# A nanobody against a DUF5666 domain-containing protein

The surface covered by the nanobody was a patch of β-strands and adjoining loops on a DUF5666 domain-containing protein from Burkholderiales. Its chemistry was mixed, with arginines and aspartates set among small polar residues, a few aliphatic side chains and a tyrosine.

Target sequence, possibly one domain of the protein: MKHPGPALILAISALVSSVAQAHDIEGVVDRIDSNARSFVIKSQTIYVDANTKYDDGMTRFEDIKVGDRLEVDVHEKSGRKVAHEIDRDD

Starting nanobody: QVQLVESGGGLVQAGGSLRLSCAASRSIFGYPAMGWYRQAPGKQRELVADILRSGDTDYADSVKGRFTIARDNAKNTAYLQMNSLKPEDTAVYYCNAFSPLLEDPDLWGQGTQVTVSS

Computed backbone of the complex, before any changes:
Amino acid sequence: MKHPGPALILAISALVSSVAQAHDIEGVVDRIDSNARSFVIKSQTIYVDANTKYDDGMTRFEDIKVGDRLEVDVHEKSGRKVAHEIDRDD
Amino acid sequence: QVQLVESGGGLVQAGGSLRLSCAASRSIFGYPAMGWYRQAPGKQRELVADILRSGDTDYADSVKGRFTIARDNAKNTAYLQMNSLKPEDTAVYYCNAFSPLLEDPDLWGQGTQVTVSS
Repeated sequence: MKHPGPALILAISALVSSVAQAHDIEGVVDRIDSNARSFVIKSQTIYVDANTKYDDGMTRFEDIKVGDRLEVDVHEKSGRKVAHEIDRDD
Repeated sequence: QVQLVESGGGLVQAGGSLRLSCAASRSIFGYPAMGWYRQAPGKQRELVADILRSGDTDYADSVKGRFTIARDNAKNTAYLQMNSLKPEDTAVYYCNAFSPLLEDPDLWGQGTQVTVSS
């Protein structure tokens, strides 16, 4: 069955089945792109958005520096990684 | 409302080339990445090529070395140069402008058909 159930084909089924899997990415920040509001760990680009949570002394994207070791909970959107929560891994 | 308009699709013989264009109707500054997806009949839509506003690119393994994505930020336009086309590249190609905000939808074009005959 390719389609969700009889309810209007709305986000509920998509939220359950099409929401990207949450997972952790750990590593050292290799690059930062301030215009894209993204950073790279282990060759993986991770974006932030207005809902991203910052912990361990960080409060905003601009607190992230190349060389920081981070632990990042990500979800996928359209095949791209978006940070849910960013912690220092020290 | 920003619209994405694809062009450049069509019918081409295997080994041929096509260049797809995707023009945004106005600034896409709030969208840090543009990309091309494709969907063949009976298959899931897949990300083919991605380009950040910075110019950084990424490609699906199946197209590396054959496809090149580029963008012109002044024109709000992305391009996909498709060389050495194979019948397996036959699909509808969709342009995308990515929003990382979970509650904001990405922008999608209407799609353009690419058909590669053997």

All structures and binding outcomes here came from prediction, not measurement. Each candidate was made from the best design so far, called the parent, and compared with it. Numbering runs sequentially along each chain, without an antibody scheme. The starting nanobody could not be placed reliably on the target.

## Ser99→Arg

The Ser99→Arg mutation in the binder's CDR3 seemed to hurt predicted binding. It put a long, positive side chain in place of a small polar one, but neither design had a dependable pose, so contacts could not explain the loss. Ser99 stayed.

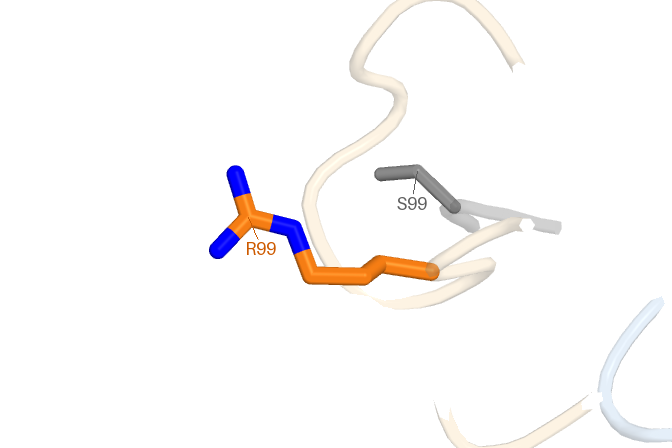
Ser99→Arg is shown with the old binder laid onto the new pose, the old side chain gray and the new orange; target residues, blue in these close-ups, are here too distant to draw. Throughout, dashed lines are the polar contacts of just the one model drawn; the description keeps to bonds found in a majority of the models.

## Phe98→Ala

Phe98→Ala amounted to a downgrade in predicted binding. Alanine stripped an aromatic ring from CDR3, perhaps removing useful packing surface, although the placement was uncertain both before and after. The parent was kept.

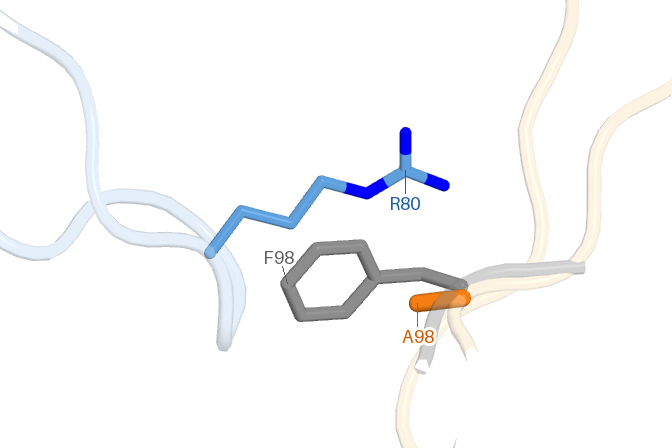
Phe98→Ala is shown near target Arg80, with the old binder laid onto the new pose.

## Asp104→Gln

The Asp104→Gln candidate was predicted to bind less tightly than the parent. This CDR3 position lost its negative charge while remaining polar. With no trustworthy pose for either design, the cause was unclear, and Asp104 was retained.

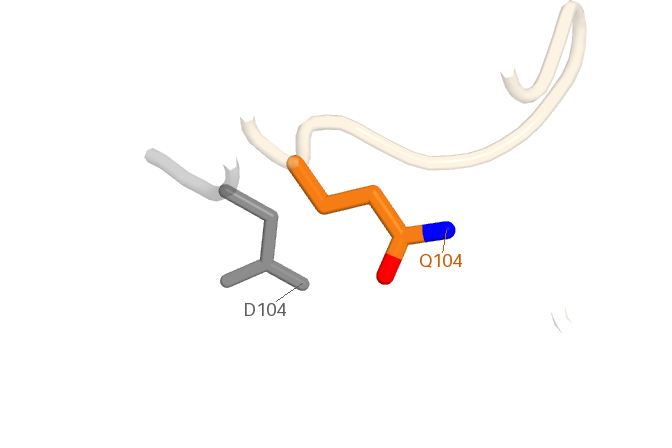
Asp104→Gln is shown with the old binder laid onto the new pose and no target residue near enough to draw.

## Asp50→Tyr

After Asp50→Tyr, modelled binding moved downward from the parent. A bulky aromatic group replaced a short acid in CDR2, but the complex remained too poorly defined to tell whether size or charge mattered. The mutation was dropped.

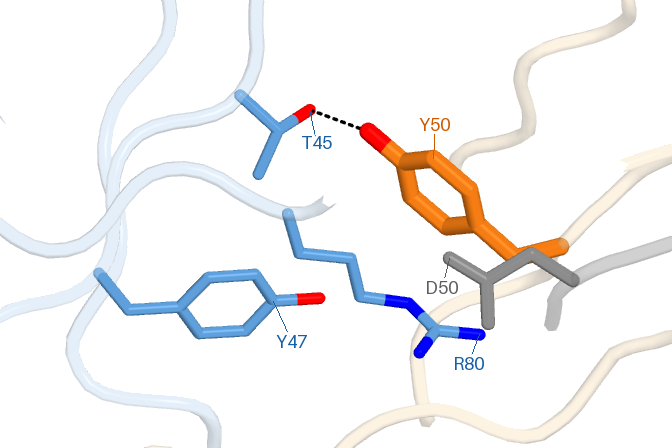
Asp50→Tyr is shown with target Thr45, Tyr47 and Arg80.

## Met34→Tyr

In predicted binding, Met34→Tyr was a step backward. This CDR1 position commonly points into a nanobody's core, where a rigid ring might fit poorly, but no reliable pose was available to support an explanation. The starting design remained the parent.

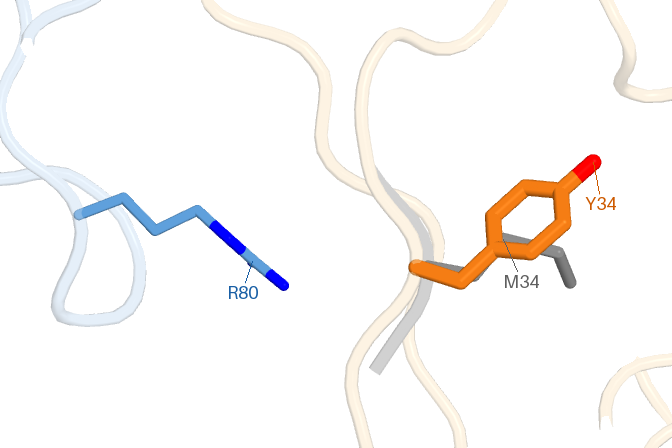
Met34→Tyr is shown with target Arg80.

## Asp56→Phe

The Asp56→Phe mutation appeared to help predicted binding greatly. Where the parent had no settled placement, the candidate adopted a defined one, with its new CDR2 ring resting against target Arg31 and Val40.

Valine and the hydrocarbon stem of arginine can together offer a nonpolar ledge, even on a charged surface. Phenylalanine probably covered that ledge in a way that a small, strongly hydrated aspartate could not. This candidate became the parent.

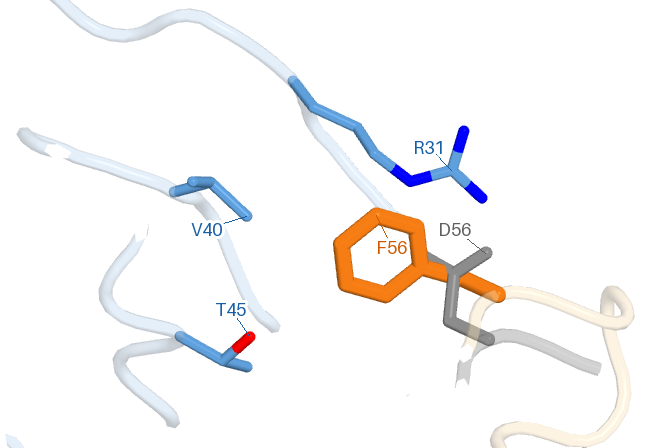
Asp56→Phe is shown with target Arg31, Val40 and Thr45.

## Ala33→Val

Ala33→Val counted as an upgrade in computed binding. The CDR1 alanine had only grazed target Tyr47 and Arg80, whereas valine sat against Tyr47, suggesting that its extra methyl groups filled a gap beside the ring.

Elsewhere, binder Asp58 gained a hydrogen bond to target Thr45. Binder Leu52 lost its packing with target Tyr47, and binder Asp106 its hydrogen bond to target Ser78. Val33 was carried forward alongside Phe56.

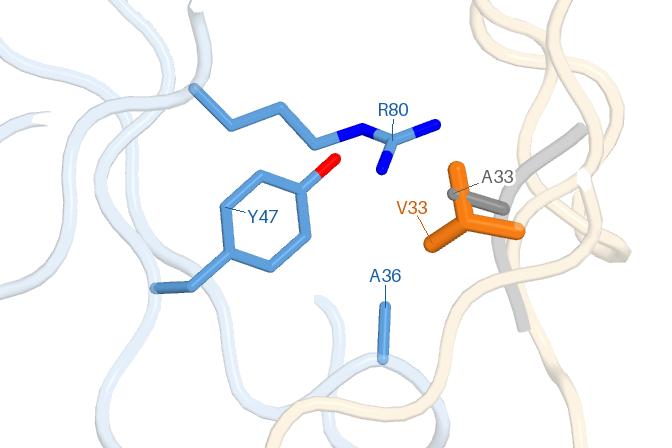
Ala33→Val is shown with target Ala36, Tyr47 and Arg80.

## Leu52→Asp

The Leu52→Asp candidate was expected to bind far less tightly than the parent. In CDR2, leucine had lain against target Asp33 and Ala36. Its replacement formed a salt bridge with target Arg31 but also brought a negative charge close to Asp33.

Binder Ser54 lost its hydrogen bonds to target Arg31 and Asp33, and binder Asp58 its bond to target Thr45. Repulsion and the disturbed polar network apparently outweighed the new salt bridge. The parent stood.

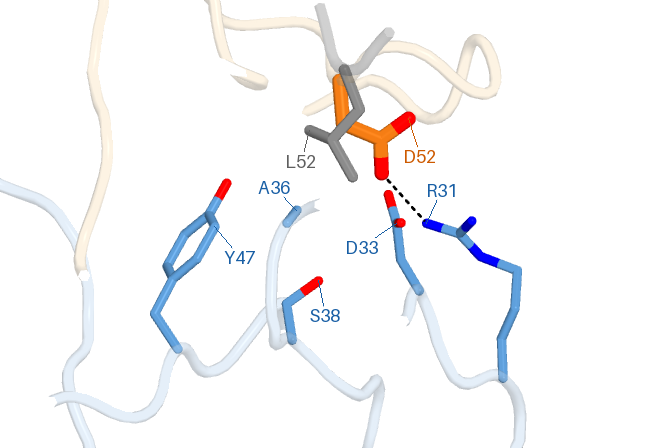
Leu52→Asp is shown with target Arg31, Asp33, Ala36, Ser38 and Tyr47.

## Leu101→Asp

Modelled binding fell steeply after Leu101→Asp. The CDR3 leucine had leaned on target Arg37, while the aspartate, in a shifted pose, lay near the like charge of target Asp49 and made a backbone hydrogen bond with target Lys77.

Binder Asp106 regained its bond to target Ser78, and binder Ser54 lost its bond to target Arg31. Exchanging nonpolar packing for repulsion was the likely cost, and Leu101 stayed.

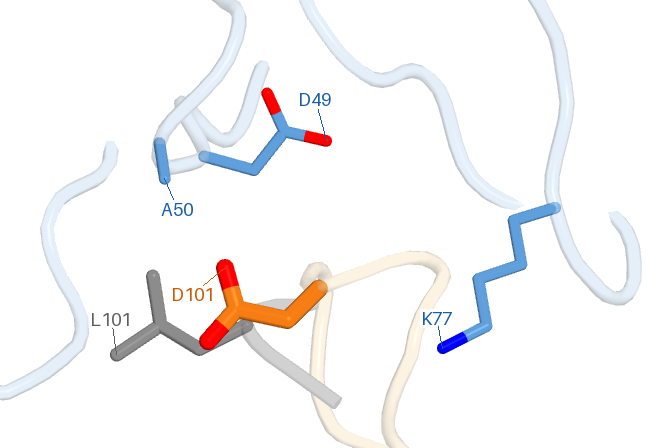
Leu101→Asp is shown with target Asp49, Ala50 and Lys77, with the old binder laid onto the new pose.

## Val33→Ile

For predicted binding, Val33→Ile was a large step backward. Isoleucine preserved this CDR1 position's contact with target Tyr47 and also reached target Ala36. Again, binder Asp106 gained a hydrogen bond to target Ser78 as binder Ser54 lost its bond to target Arg31.

These contacts did not readily explain so large a loss. Since valine outperformed both alanine and isoleucine, the space may have suited only an intermediate size. Val33 was kept.

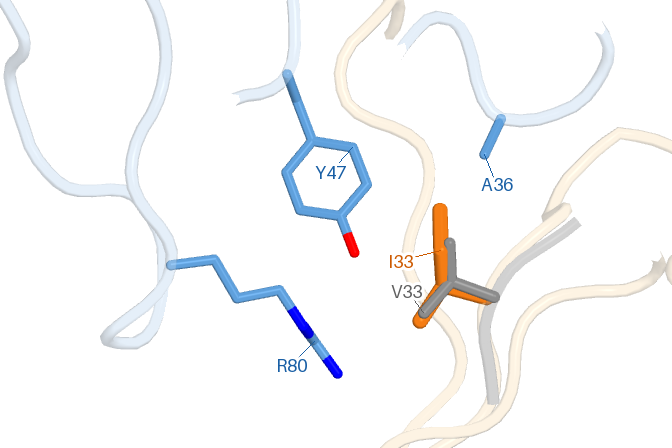
Val33→Ile is shown with target Ala36, Tyr47 and Arg80.

## Phe98→Ile

The Phe98→Ile mutation seemed to hurt computed binding badly. The parent's CDR3 ring had pressed against target Tyr47 and Arg80, and with isoleucine the binder could no longer be placed with confidence.

Together with the earlier alanine result, this suggested that nonpolar character alone was insufficient. A flat ring can meet tyrosine and arginine over a broad face that a branched chain lacks. Phe98 remained.

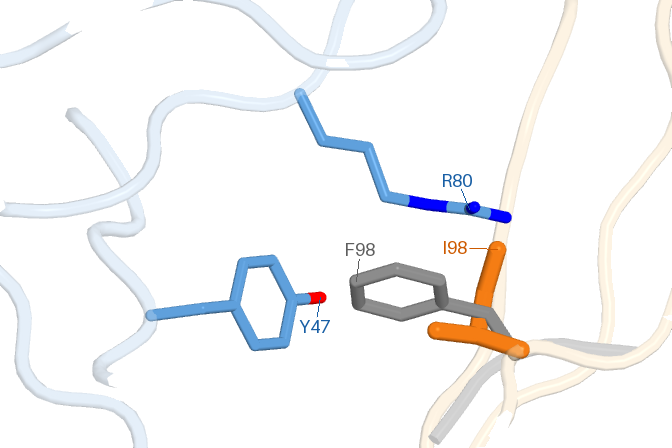
Phe98→Ile is shown with target Tyr47 and Arg80, with the candidate laid onto the parent's pose.

## Pro100→Tyr

Pro100→Tyr was a severe downgrade in predicted binding. Proline had nestled against target Tyr47, but the candidate had no dependable pose. Proline's restricted backbone may have held CDR3 in shape, or tyrosine may simply have been too large. The mutation was discarded.

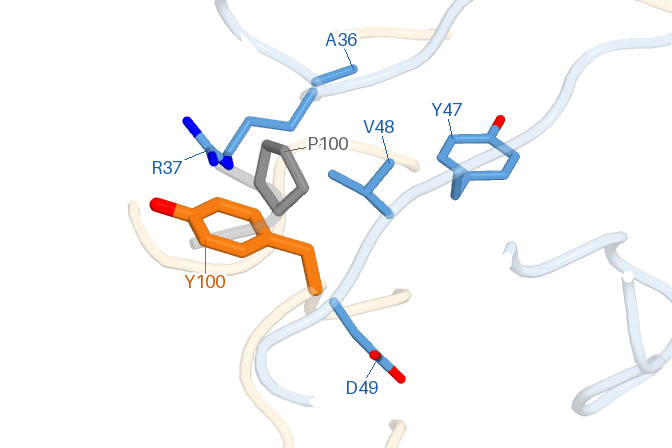
Pro100→Tyr is shown with target Ala36, Arg37, Tyr47, Val48 and Asp49.

## Asp58→Ser

The Asp58→Ser candidate was predicted to bind about as tightly as the parent. The CDR2 aspartate had hydrogen-bonded to target Thr45, whereas serine made no lasting contact. That bond seemed to contribute little, perhaps because water could replace it. The parent was unchanged.

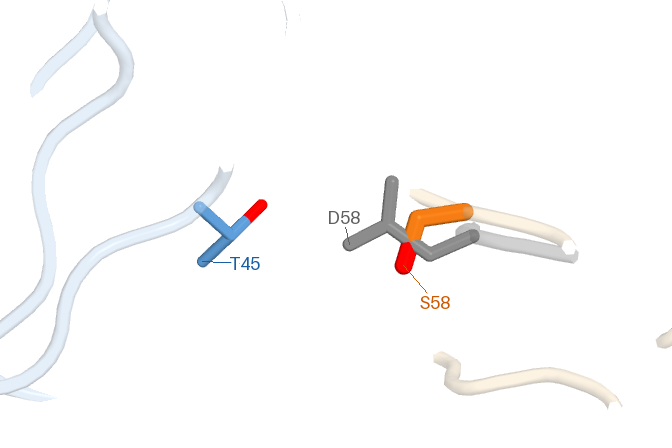
Asp58→Ser is shown with target Thr45.

## Asp58→Gln

After Asp58→Gln, modelled binding moved neither up nor down appreciably. The longer side chain kept a hydrogen bond to target Thr45, packed against it, and also bonded to the backbone of target Ser43. Adding contacts here thus mattered as little as removing them, suggesting a tolerant position. Asp58 stayed.

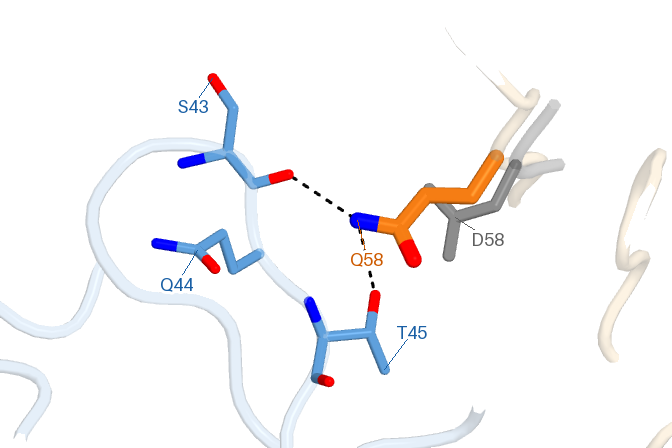
Asp58→Gln is shown with target Ser43, Gln44 and Thr45.

## Asp50→Thr

In terms of expected binding, Asp50→Thr was a step back from the parent. The CDR2 salt bridge to target Arg80 became a hydrogen bond. Binder Asp106 also lost its salt bridge to Arg80, and binder Asp58 its bond to target Thr45.

New packing between the binder's framework Leu47 and Arg80 did not compensate. As tyrosine had also fared worse here, the negative charge was probably valuable, and Asp50 was retained.

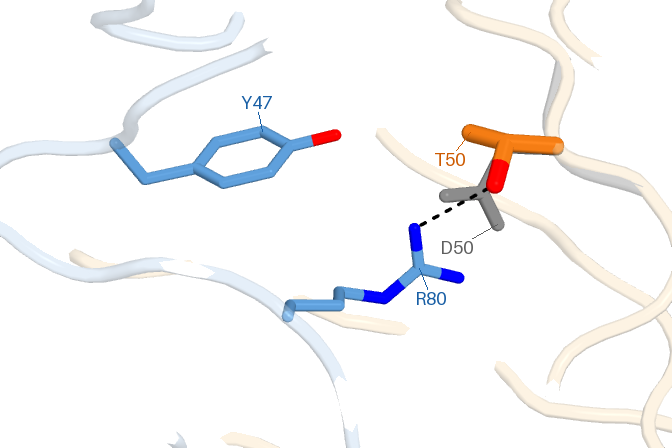
Asp50→Thr is shown with target Tyr47 and Arg80, with the old binder laid onto the new pose.

## Leu52→His

The Leu52→His mutation appeared to help predicted binding. Histidine preserved the CDR2 leucine's packing against target Asp33 and Ala36, extended it to target Tyr47, and hydrogen-bonded to both Asp33 and Tyr47. Its ring plausibly supplied bulk and polar partners together, without the repulsion that aspartate had introduced.

Binder Arg53 gained a hydrogen bond to target Asn35. Binder Ser54 lost its bond to target Arg31, so that loss alone was unlikely to explain the earlier setbacks. His52 was carried forward.

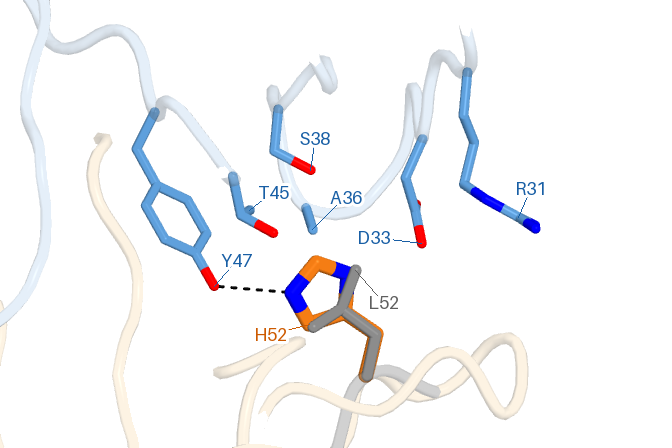
Leu52→His is shown with target Arg31, Asp33, Ala36, Ser38, Thr45 and Tyr47.

## Ala33→Val + Leu52→His + Asp56→Phe

The best design overall carried Ala33→Val + Leu52→His + Asp56→Phe. It had a confidently modelled interface and was predicted to bind far better than the starting nanobody.

Final sequence: QVQLVESGGGLVQAGGSLRLSCAASRSIFGYPVMGWYRQAPGKQRELVADIHRSGFTDYADSVKGRFTIARDNAKNTAYLQMNSLKPEDTAVYYCNAFSPLLEDPDLWGQGTQVTVSS

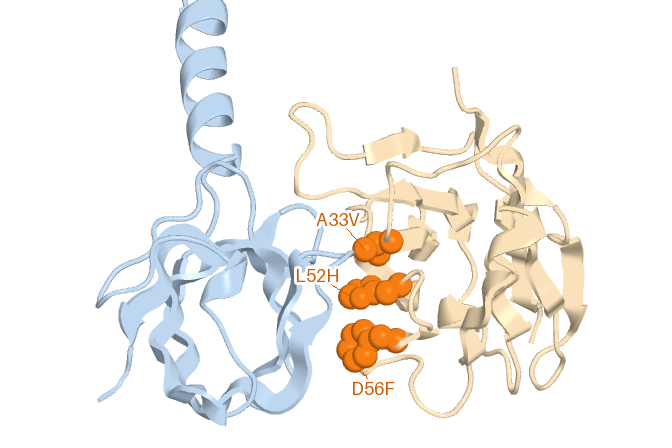
The whole final complex is shown with the target pale blue, the binder pale orange and the side chains that differ from the start as orange spheres.

## What the target asked of a binder

The predictions favored close packing around target Tyr47, supplied by binder Val33, His52, Phe98 and Pro100. Among the residues tried, the preferences were a small branched side chain at 33, a hydrogen-bonding ring at 52, an aromatic face at 98 and proline at 100. They also favored nonpolar groups against the target's arginines, with binder Phe56 over target Arg31 and Val40, and binder Leu101 against target Arg37.

Negative charge was favored at binder position 50, which joined binder Asp106 in forming salt bridges to target Arg80. Binder Tyr37 and Asn96 hydrogen-bonded to the same arginine, although they and Asp106 were never varied. Binder position 58 accepted either polar replacement.

The predictions argued against placing acids at binder positions 52 and 101, near target Asp33 and Asp49, even with arginines close by. They also disfavored enlarging binder Val33 to isoleucine, removing the charge of Asp50, or giving up the rings of Phe98 and Pro100.